Biochemist: How does the starting design sit on its target, the transcriptional regulator CtsR from Bacillota?

The design is a 76-residue minibinder: LSREDFVKIAARYAKKNGGRLSREDKKKLFKEFKKRAGDDDEESDEKFEKVLKAMGGYKLSATAVANLFYLILKPQ

The target sequence is: MASLSDIIETFIKQMISDTNGAVEIQRNELANQFNCVPSQINYVISTRFTTDRGYYVESRRGGGGHVRIKRINVSRPGNYLMHIVSSMGNSISQQSAEVFINNFIDYDVISEREGYIMKAASSDRVIGPVPMPDRDMLRATLLKNMIMSLLV

Predicted starting complex, target first:
């Protein structure tokens, strides 16, 4: 038997499918319709609609509890990038990061100039003041966020 | 009964109503799905009522309706 959280998750996913990739939700209205507390809607959104699950969530300024949930672009580069983000883990060395970035350049996912900037920004030369293991964890976070900015 | 079967049955119901499912169509459809799934659980009825209320605030396709009803009725 599916939980209420699973039902709310599926309801939102079906709306996204029906509206070609994005939905705007008023959390209090949805909670009222499901006869649950707004914190349950927040929980579902925060745990089930994450970047690693292929979604991007943004709060609208002055929106009174409005949230926009977008499915990450499923274009050919977007699908590849989502796979890479999901497989990268929480930590990456400089050498591994450069391999990933070079592959992105080679397959025309990013430009050579974009790749050069990403390598420089995530290099030990730049983030080296952060000690290990936190340095490799920061590098993974930086690279994931730079990649995700290309999907929006 | 598969999720794809639910979708096909829901599409047939929607075709009779111009491609959309009325509130009454959704009730009839859920009763038929419940019968075919062999489900007599009161909890499924409670979840159906919540989902039906939420659907009143949004425009959902017949496919979306079928997927939601399948989720309510599929075994754990």
């Amino acid at each position: 038997m599916a939980s209420l959280s699973d039902i709310i998750e599926t309801f939102i996913k079906q709306m996204i499918s029906d509206t070609n990739g994005a939905v705007e939700i008023q959390r209090n209205e949805l909670a009222n319709q499901f006869n649950c507390v707004p914190s349950q809607i927040n929980y579902v959104i925060s745990t089930r609609f994450t970047t690693d699950r292929g979604y991007y969530v943004e709060s609208r300024r002055g929106g009174g509890g409005h949230v926009r949930i977008k499915r990450i672009n499923v274009s050919r580069p977007g699908n590849y990038l989502m796979h890479i983000v999901s497989s990268m883990g929480n930590s990456i060395s400089q050498q591994s990061a450069e391999v990933f970035i070079n592959n992105f350049i080679d397959y025309d996912v990013i430009s050579e100039r974009e790749g050069y900037i990403m390598k420089a920004a995530s290099s030990d030369r730049v983030i080296g003041p952060v000690p290990m293991p936190d340095r490799d964890m920061l590098r993974a976070t930086l690279l994931k966020n730079m990649i995700m900015s290309l999907l929006v | 009964l598969s999720r794809e079967d639910f979708v096909k049955i829901a599409a047939r119901y929607a075709k009779k109503n111009g491609g959309r499912l009325s509130r009454e169509d959704k009730k009839k459809l859920f009763k038929e799905f419940k019968k075919r799934a062999g489900d007599d659980d009161e909890e499924s009825d409670e979840k159906f009522e919540k989902v039906l209320k939420a659907m009143g605030g949004y425009k959902l396709s017949a496919t979306a309706v079928a997927n939601l009803f399948y989720l309510i009725l599929k075994p754990q």

Structural biologist: Binder helices 3 and 4 and their connecting loop cover a largely hydrophobic patch. The binder's Ala54, Tyr58, Leu60 and Leu68 surround target Phe11, while its Ser61 and Asn67 hydrogen-bond to target Asp18 and Gln14, respectively. Nothing here is measured: structures and outcomes alike are computed predictions.

Biochemist: Characterise the effect of the first step, the binder replacements Ala54Tyr and Pro75Val.

Structural biologist: Predicted binding suffers badly, and no reliable pose emerges. Binder Ala54 lies against target Phe11 and Phe34, whereas binder Pro75 only grazes target Min1's position at the chain's start. Tyrosine may crowd those rings, though the replacements aren't tested separately. The starting design remains the incumbent, the best so far.

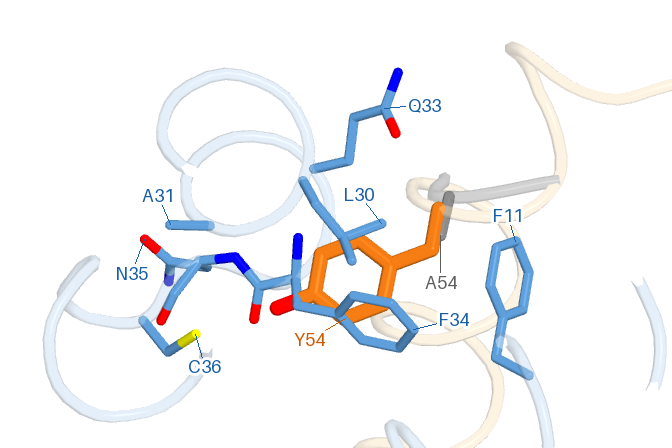
Ala54Tyr laid onto the earlier pose, with the old side chain gray, the new one orange and target residues, including Phe11 and Phe34, blue. The close-ups each come from a single predicted structure, whose polar contacts are dashed; the description keeps to bonds found in a majority of the models.

Biochemist: Following Ala54Tyr with Leu68Phe, how does the binder compare with the incumbent?

Structural biologist: It is predicted to bind far worse, and is dropped. Binder Leu68 normally touches target Thr10 and Phe11, so both replacements add bulk around the same ring. Crowding is plausible, but there is no trustworthy pose to confirm it.

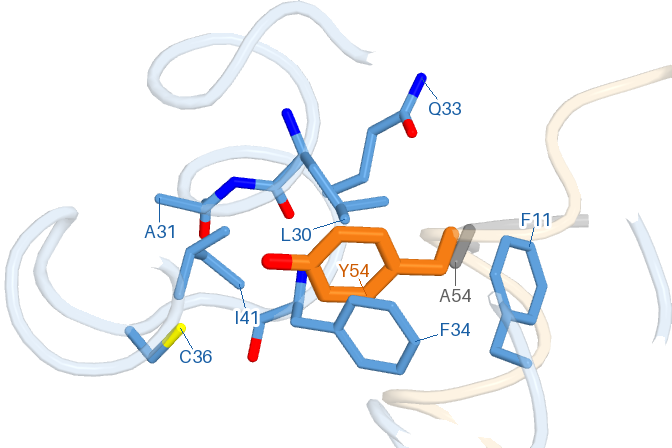
Ala54Tyr overlaid on the earlier pose, beside target Phe11, Leu30 and Phe34.

Biochemist: What's the binding outcome of Lys47Leu with Leu71Glu?

Structural biologist: A predicted improvement, and both are carried forward. Binder Leu47 gives up lysine's hydrogen bond to the target Ala2 backbone, keeps target Met1 and Ile7, and reaches Leu4. Binder Ser44 also meets target Met1. Binder Glu71 retains target Ile7 and Thr10, but loses Ala2 and sits near the similarly charged Asp6. Better hydrophobic packing at 47 may outweigh that repulsion, though neither replacement is isolated.

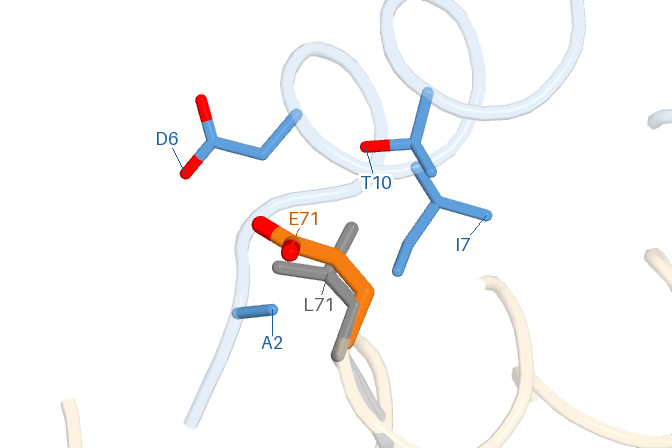
Leu71Glu with target Ala2, Asp6, Ile7 and Thr10.

Biochemist: For Tyr58Arg with Ala64Tyr, which way does binding move, if at all?

Structural biologist: Sharply downward in the prediction, so the incumbent stays. Binder Tyr58 covers target Phe11, Met15 and Leu30, and binder Ala64 sits against target Gln14. The variant can't be placed reliably; losing one ring or squeezing in the other could be responsible.

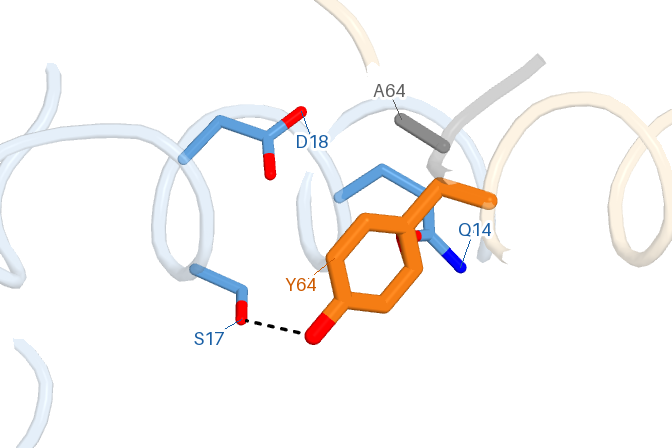
Ala64Tyr with target Gln14, Ser17 and Asp18.

Biochemist: Should I expect Ser44Glu, Lys50His and Leu68Tyr to leave binding intact, or change it?

Structural biologist: Expect a large change for the worse; none is kept. In the incumbent, these positions touch target Met1, Phe34, and the Thr10 and Phe11 pair, respectively. Tyrosine might be too large at 68, but with simultaneous changes and an uncertain pose, that is conjecture.

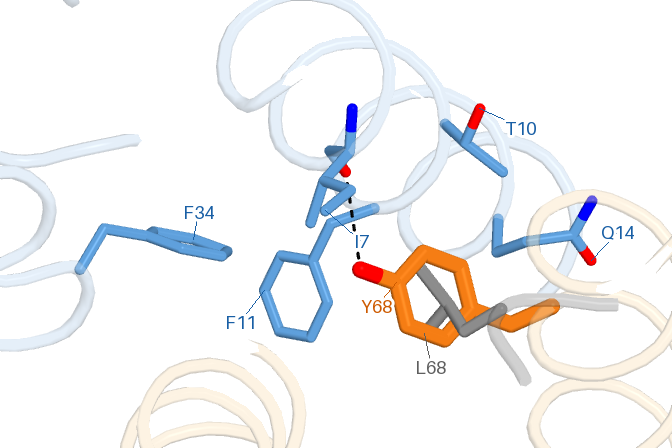
Leu68Tyr with target Ile7, Thr10, Phe11 and Gln14.

Biochemist: Characterise the effect of Met55Arg alone.

Structural biologist: Strongly unfavourable: modelled binding suffers, and methionine stays. Binder Met55 only brushes target Phe11, so lost contact hardly explains why no dependable pose remains. Perhaps a charge is poorly tolerated beside the hydrophobic patch, or disturbs the binder's own packing.

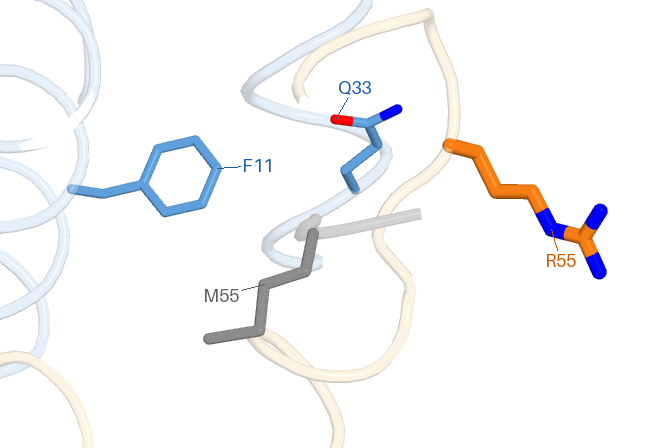
Met55Arg laid onto the earlier pose, near target Phe11 and Gln33.

Biochemist: Following Met55Gln and Leu60Tyr, how does the binder compare?

Structural biologist: It binds far worse than the incumbent in the prediction, and is set aside. Binder Leu60 rests on target Phe11 and Met15. A larger ring there, or a polar group at 55, could upset that greasy region, but the resulting arrangement is too uncertain to interpret.

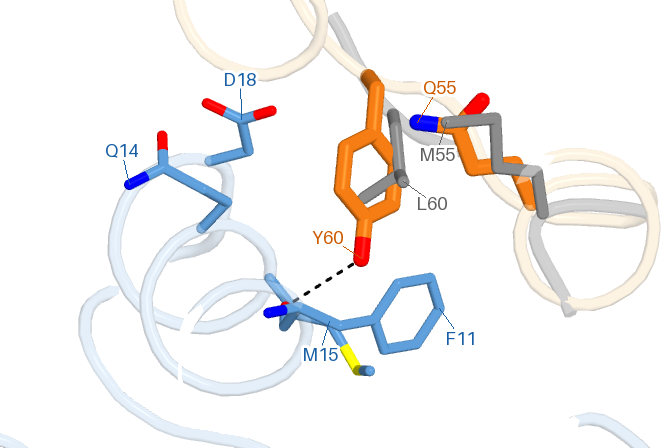
Leu60Tyr and Met55Gln with target Phe11, Gln14, Met15 and Asp18.

Biochemist: What's the outcome of Glu43Val, Ala54Val and Leu60Ile?

Structural biologist: A large reduction in predicted binding, so the incumbent holds. Binder Glu43 touches target Met1, while binder Ala54 and Leu60 flank target Phe11. Valine and isoleucine branch close to the backbone and may fit poorly there despite being hydrophobic. No credible pose is available to check.

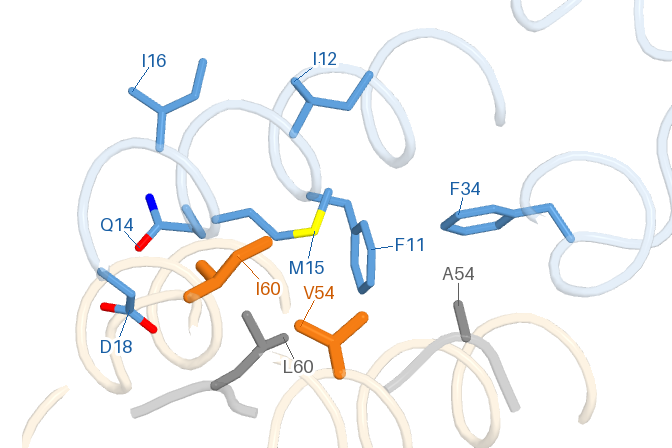
Leu60Ile and Ala54Val overlaid on the earlier pose, with target Phe11, Met15 and Phe34.

Biochemist: For Leu60Lys, Ala64Leu and Leu68Met, give the direction of any change.

Structural biologist: Steeply downward: computed binding deteriorates, and the step is discarded. It puts a charge where the binder meets target Phe11 and Met15, adds bulk against target Gln14, and reshapes the side chain facing target Thr10 and Phe11. Any of these could explain the lack of a settled pose.

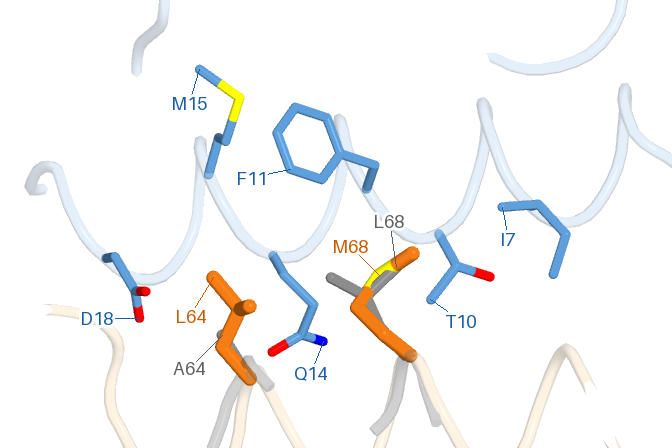
Leu68Met and Ala64Leu with target Thr10, Phe11 and Gln14.

Biochemist: Should I expect Leu68Ile to leave binding intact, or change it?

Structural biologist: Expect a change for the better, giving a new incumbent. Binder Ile68 keeps leucine's contacts with target Thr10 and Phe11 and adds Gln14, while binder Met55 now settles against target Phe11. This replacement stands alone, so it earns the credit. Since size and hydrophobicity hardly change, the likely reason is shape.

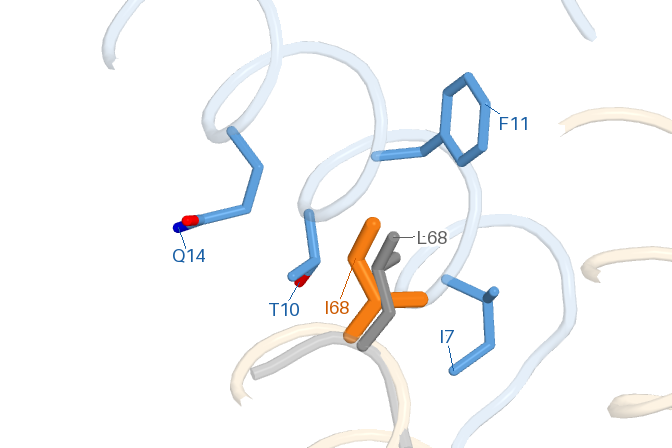
Leu68Ile with target Ile7, Thr10, Phe11 and Gln14.

Biochemist: How would you characterise Leu60Lys with Glu71Tyr?

Structural biologist: Very unfavourable for predicted binding, so neither is kept. Tyrosine removes the charge near target Asp6, but lysine takes away the leucine lying on target Phe11 and Met15. I suspect the lysine, which also features in an earlier loss, although the pose is unresolved and tyrosine may contribute.

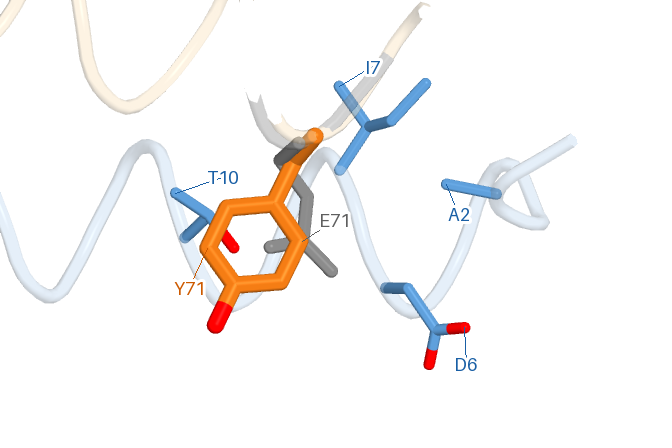
Glu71Tyr with target Ala2, Asp6, Ile7 and Thr10.

Biochemist: Following Ala37Leu, Lys53Arg and Tyr58Arg, how does the binder compare?

Structural biologist: It is predicted to bind better, and becomes the incumbent. Binder Arg58 loses target Leu30 but keeps Phe11 and Met15 and hydrogen-bonds to Gln33, plausibly using its hydrocarbon stem and polar tip. At binder 53, the hydrogen bond moves from the backbone of target Asn32 to that of Gln33, and binder Lys50 gains one to the target Phe34 backbone. Binder 37 has no persistent contact before or after. Credit can't be divided, but arginine is evidently acceptable at 58, casting suspicion on its earlier partner, Ala64Tyr.

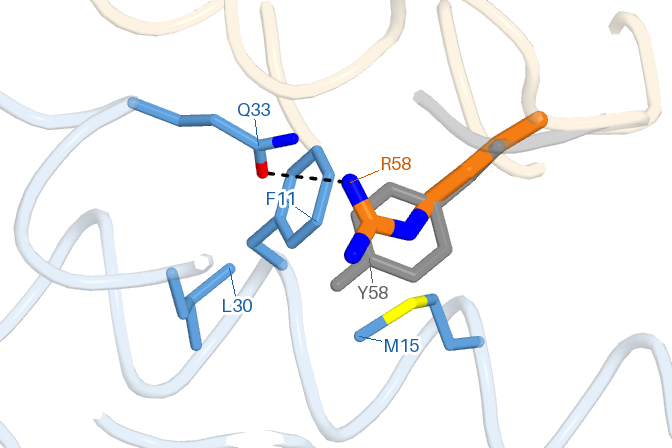
Tyr58Arg with target Phe11, Met15, Leu30 and Gln33.

Biochemist: What's the binding outcome of Glu71Gln and Gln76His?

Structural biologist: No meaningful shift is predicted, so the incumbent stays. Binder Gln71 sheds the charge and adds packing with target Ala2 and Asp6 to that with Ile7 and Thr10. Binder His76 still touches target Met1 and gains a hydrogen bond to its backbone. These contacts don't explain the absence of a gain.

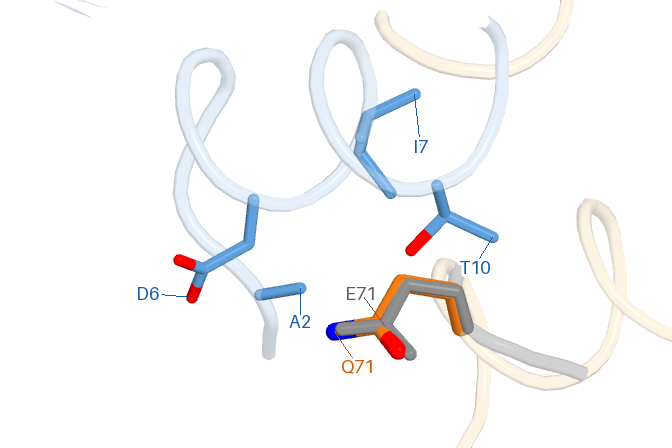
Glu71Gln with target Ala2, Asp6, Ile7 and Thr10.

Biochemist: For Leu47Val, Ala54Tyr and Ser61Tyr, what is the direction of any change?

Structural biologist: Far downward for modelled binding, with no convincing pose, and nothing is retained. Valine shortens the side chain reaching target Met1, Leu4 and Ile7; tyrosine again replaces alanine against target Phe11 and Phe34; and binder 61 loses the serine hydroxyl that bonds to target Asp18. Each is a plausible cost.

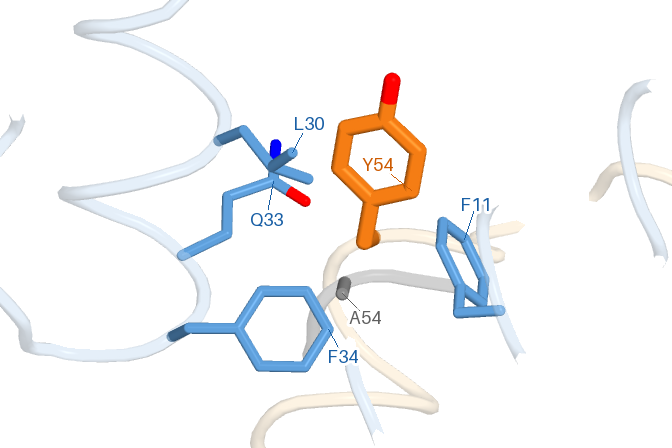
Ala54Tyr with target Phe11, Leu30, Gln33 and Phe34.

Biochemist: Should I expect Ala64Ser to leave binding intact, or change it?

Structural biologist: Expect it to stay intact; the incumbent keeps alanine. Serine preserves the packing against target Gln14 and adds hydrogen bonds to that residue's backbone and side chain, and to target Asp18. These may merely repay the cost of taking the polar groups out of water.

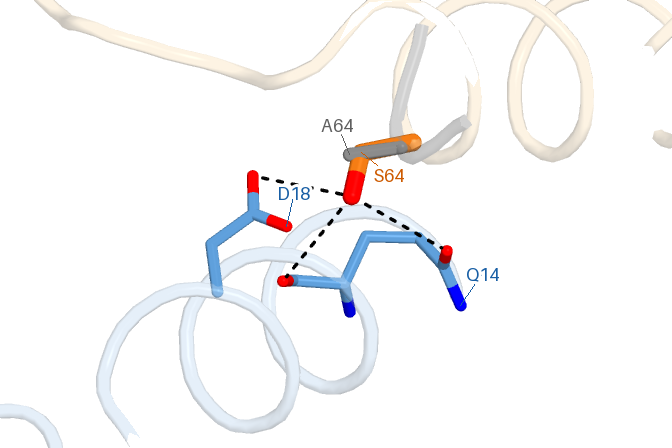
Ala64Ser with target Gln14 and Asp18.

Biochemist: Characterise the effect of Lys50Arg with Glu71Val.

Structural biologist: Neutral: predicted binding is essentially unaltered, and neither is adopted. Binder Arg50 keeps lysine's interactions with target Phe34 and adds a hydrogen bond to the target Asn35 backbone. Binder Val71 touches target Ile7 and Thr10 without the charge, but binder Leu47 loses target Leu4. Small gains and losses may cancel.

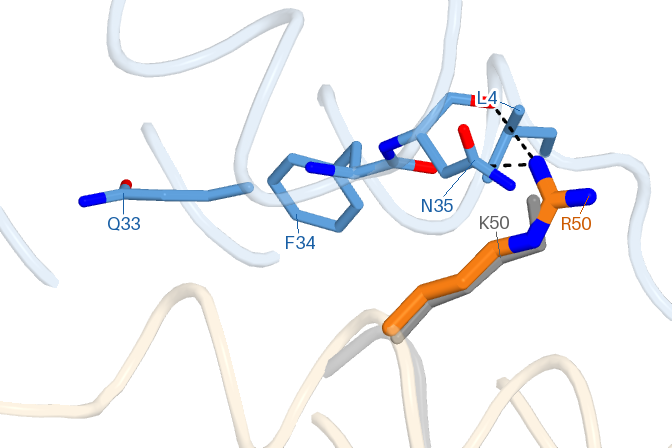
Lys50Arg with target Leu4, Gln33, Phe34 and Asn35.

Biochemist: Following Arg58Phe and Ile68Asn, how does the binder compare?

Structural biologist: It is predicted to bind worse, so the incumbent stands. Binder Phe58 keeps target Phe11 and Met15 but loses the bond to Gln33. Binder Asn68 retains target Phe11 while losing Thr10 and Gln14. Although binder Glu71 gains a hydrogen bond to target Thr10, binder Leu47 leaves target Met1 and Leu4, and binder Met55 leaves target Phe11. The interface seems to loosen, through either replacement or both.

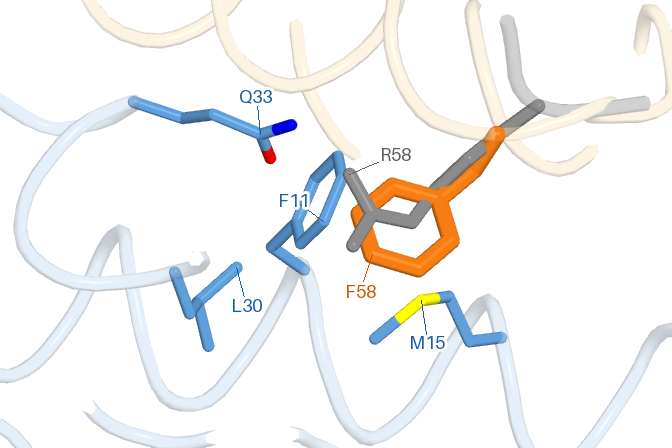
Arg58Phe with target Phe11, Met15, Leu30 and Gln33.

Biochemist: What's the outcome of Glu43Leu with Met55Phe?

Structural biologist: No appreciable shift in computed binding, and no new incumbent. Binder positions 43 and 47 both lose target Met1, while binder Arg53 gains a hydrogen bond to the target Asn32 backbone. Binder Phe55 meets target Phe11 as methionine does. Given the losses involving arginine and glutamine, position 55 seems to prefer a hydrophobic residue.

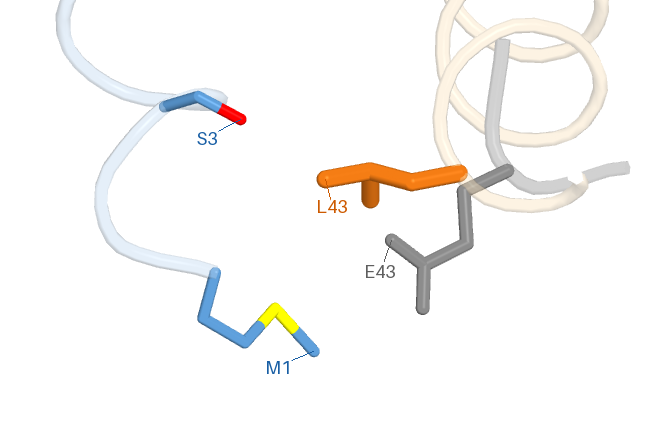
Glu43Leu with target Met1 and Ser3.

Biochemist: For Glu43Tyr, Ala54Thr and Ala64Asn, which way does binding go, if anywhere?

Structural biologist: A long way down in the prediction, and the step is rejected. The original residues touch target Met1, the Phe11 and Phe34 pair, and Gln14, respectively. Enlarging both alanines may hold the surfaces apart, though without a reliable pose the cause stays open.

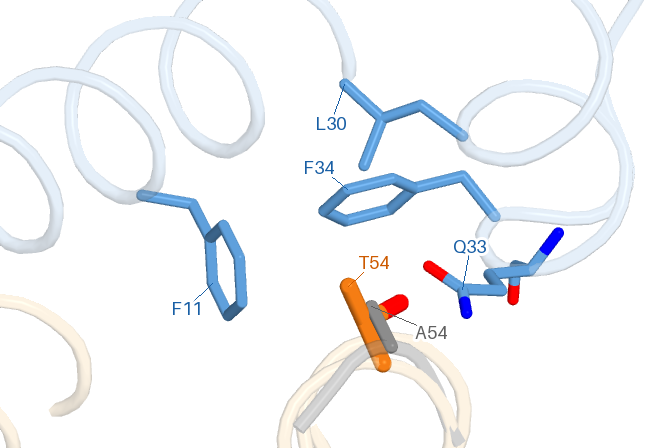
Ala54Thr with target Phe11, Leu30, Gln33 and Phe34.

Biochemist: Which design comes out best overall?

Structural biologist: The incumbent carrying Ala37Leu, Lys47Leu, Lys53Arg, Tyr58Arg, Leu68Ile and Leu71Glu. It is predicted to bind far better than the start, with a confidently modelled interface.

Its sequence is: LSREDFVKIAARYAKKNGGRLSREDKKKLFKEFKKRLGDDDEESDELFEKVLRAMGGRKLSATAVANIFYEILKPQ

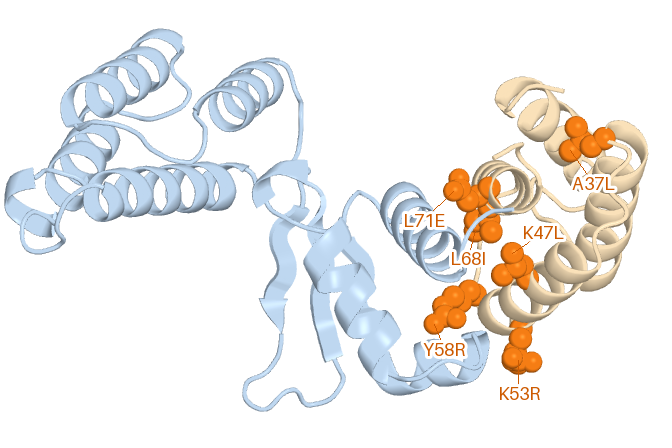
The whole final complex, with the target pale blue, the binder pale orange and side chains that differ from the start as orange spheres.

Biochemist: So what does this target want from a binder?

Structural biologist: The predictions favour a closely fitted hydrophobic surround for target Phe11, built from binder Ala54, Met55, Leu60 and Ile68. Isoleucine at 68 is the only improvement traced to a single replacement, and 55 appears to accept phenylalanine too. Binder Leu47 and Ile72 extend this surface to target Ile7.

Around it, the favoured design uses long side chains that both pack and hydrogen-bond: binder Lys50 at target Phe34, and binder Arg53 and Arg58 at target Gln33. It also keeps binder Ser61 and Asn67 as polar partners for target Asp18 and Gln14. Further hydrogen bonds bring no assured gain, and binder 71 appears comparable as glutamate, glutamine or valine.

The predictions favour keeping binder 54 as alanine and 64 as alanine or serine. They argue against arginine at 55 and, less directly, against glutamine there, replacing leucine at 60, or putting aromatic or polar residues at 68. Most of those cautions come from combined replacements, but together they suggest avoiding extra bulk or buried polarity where the binder fits most closely around target Phe11.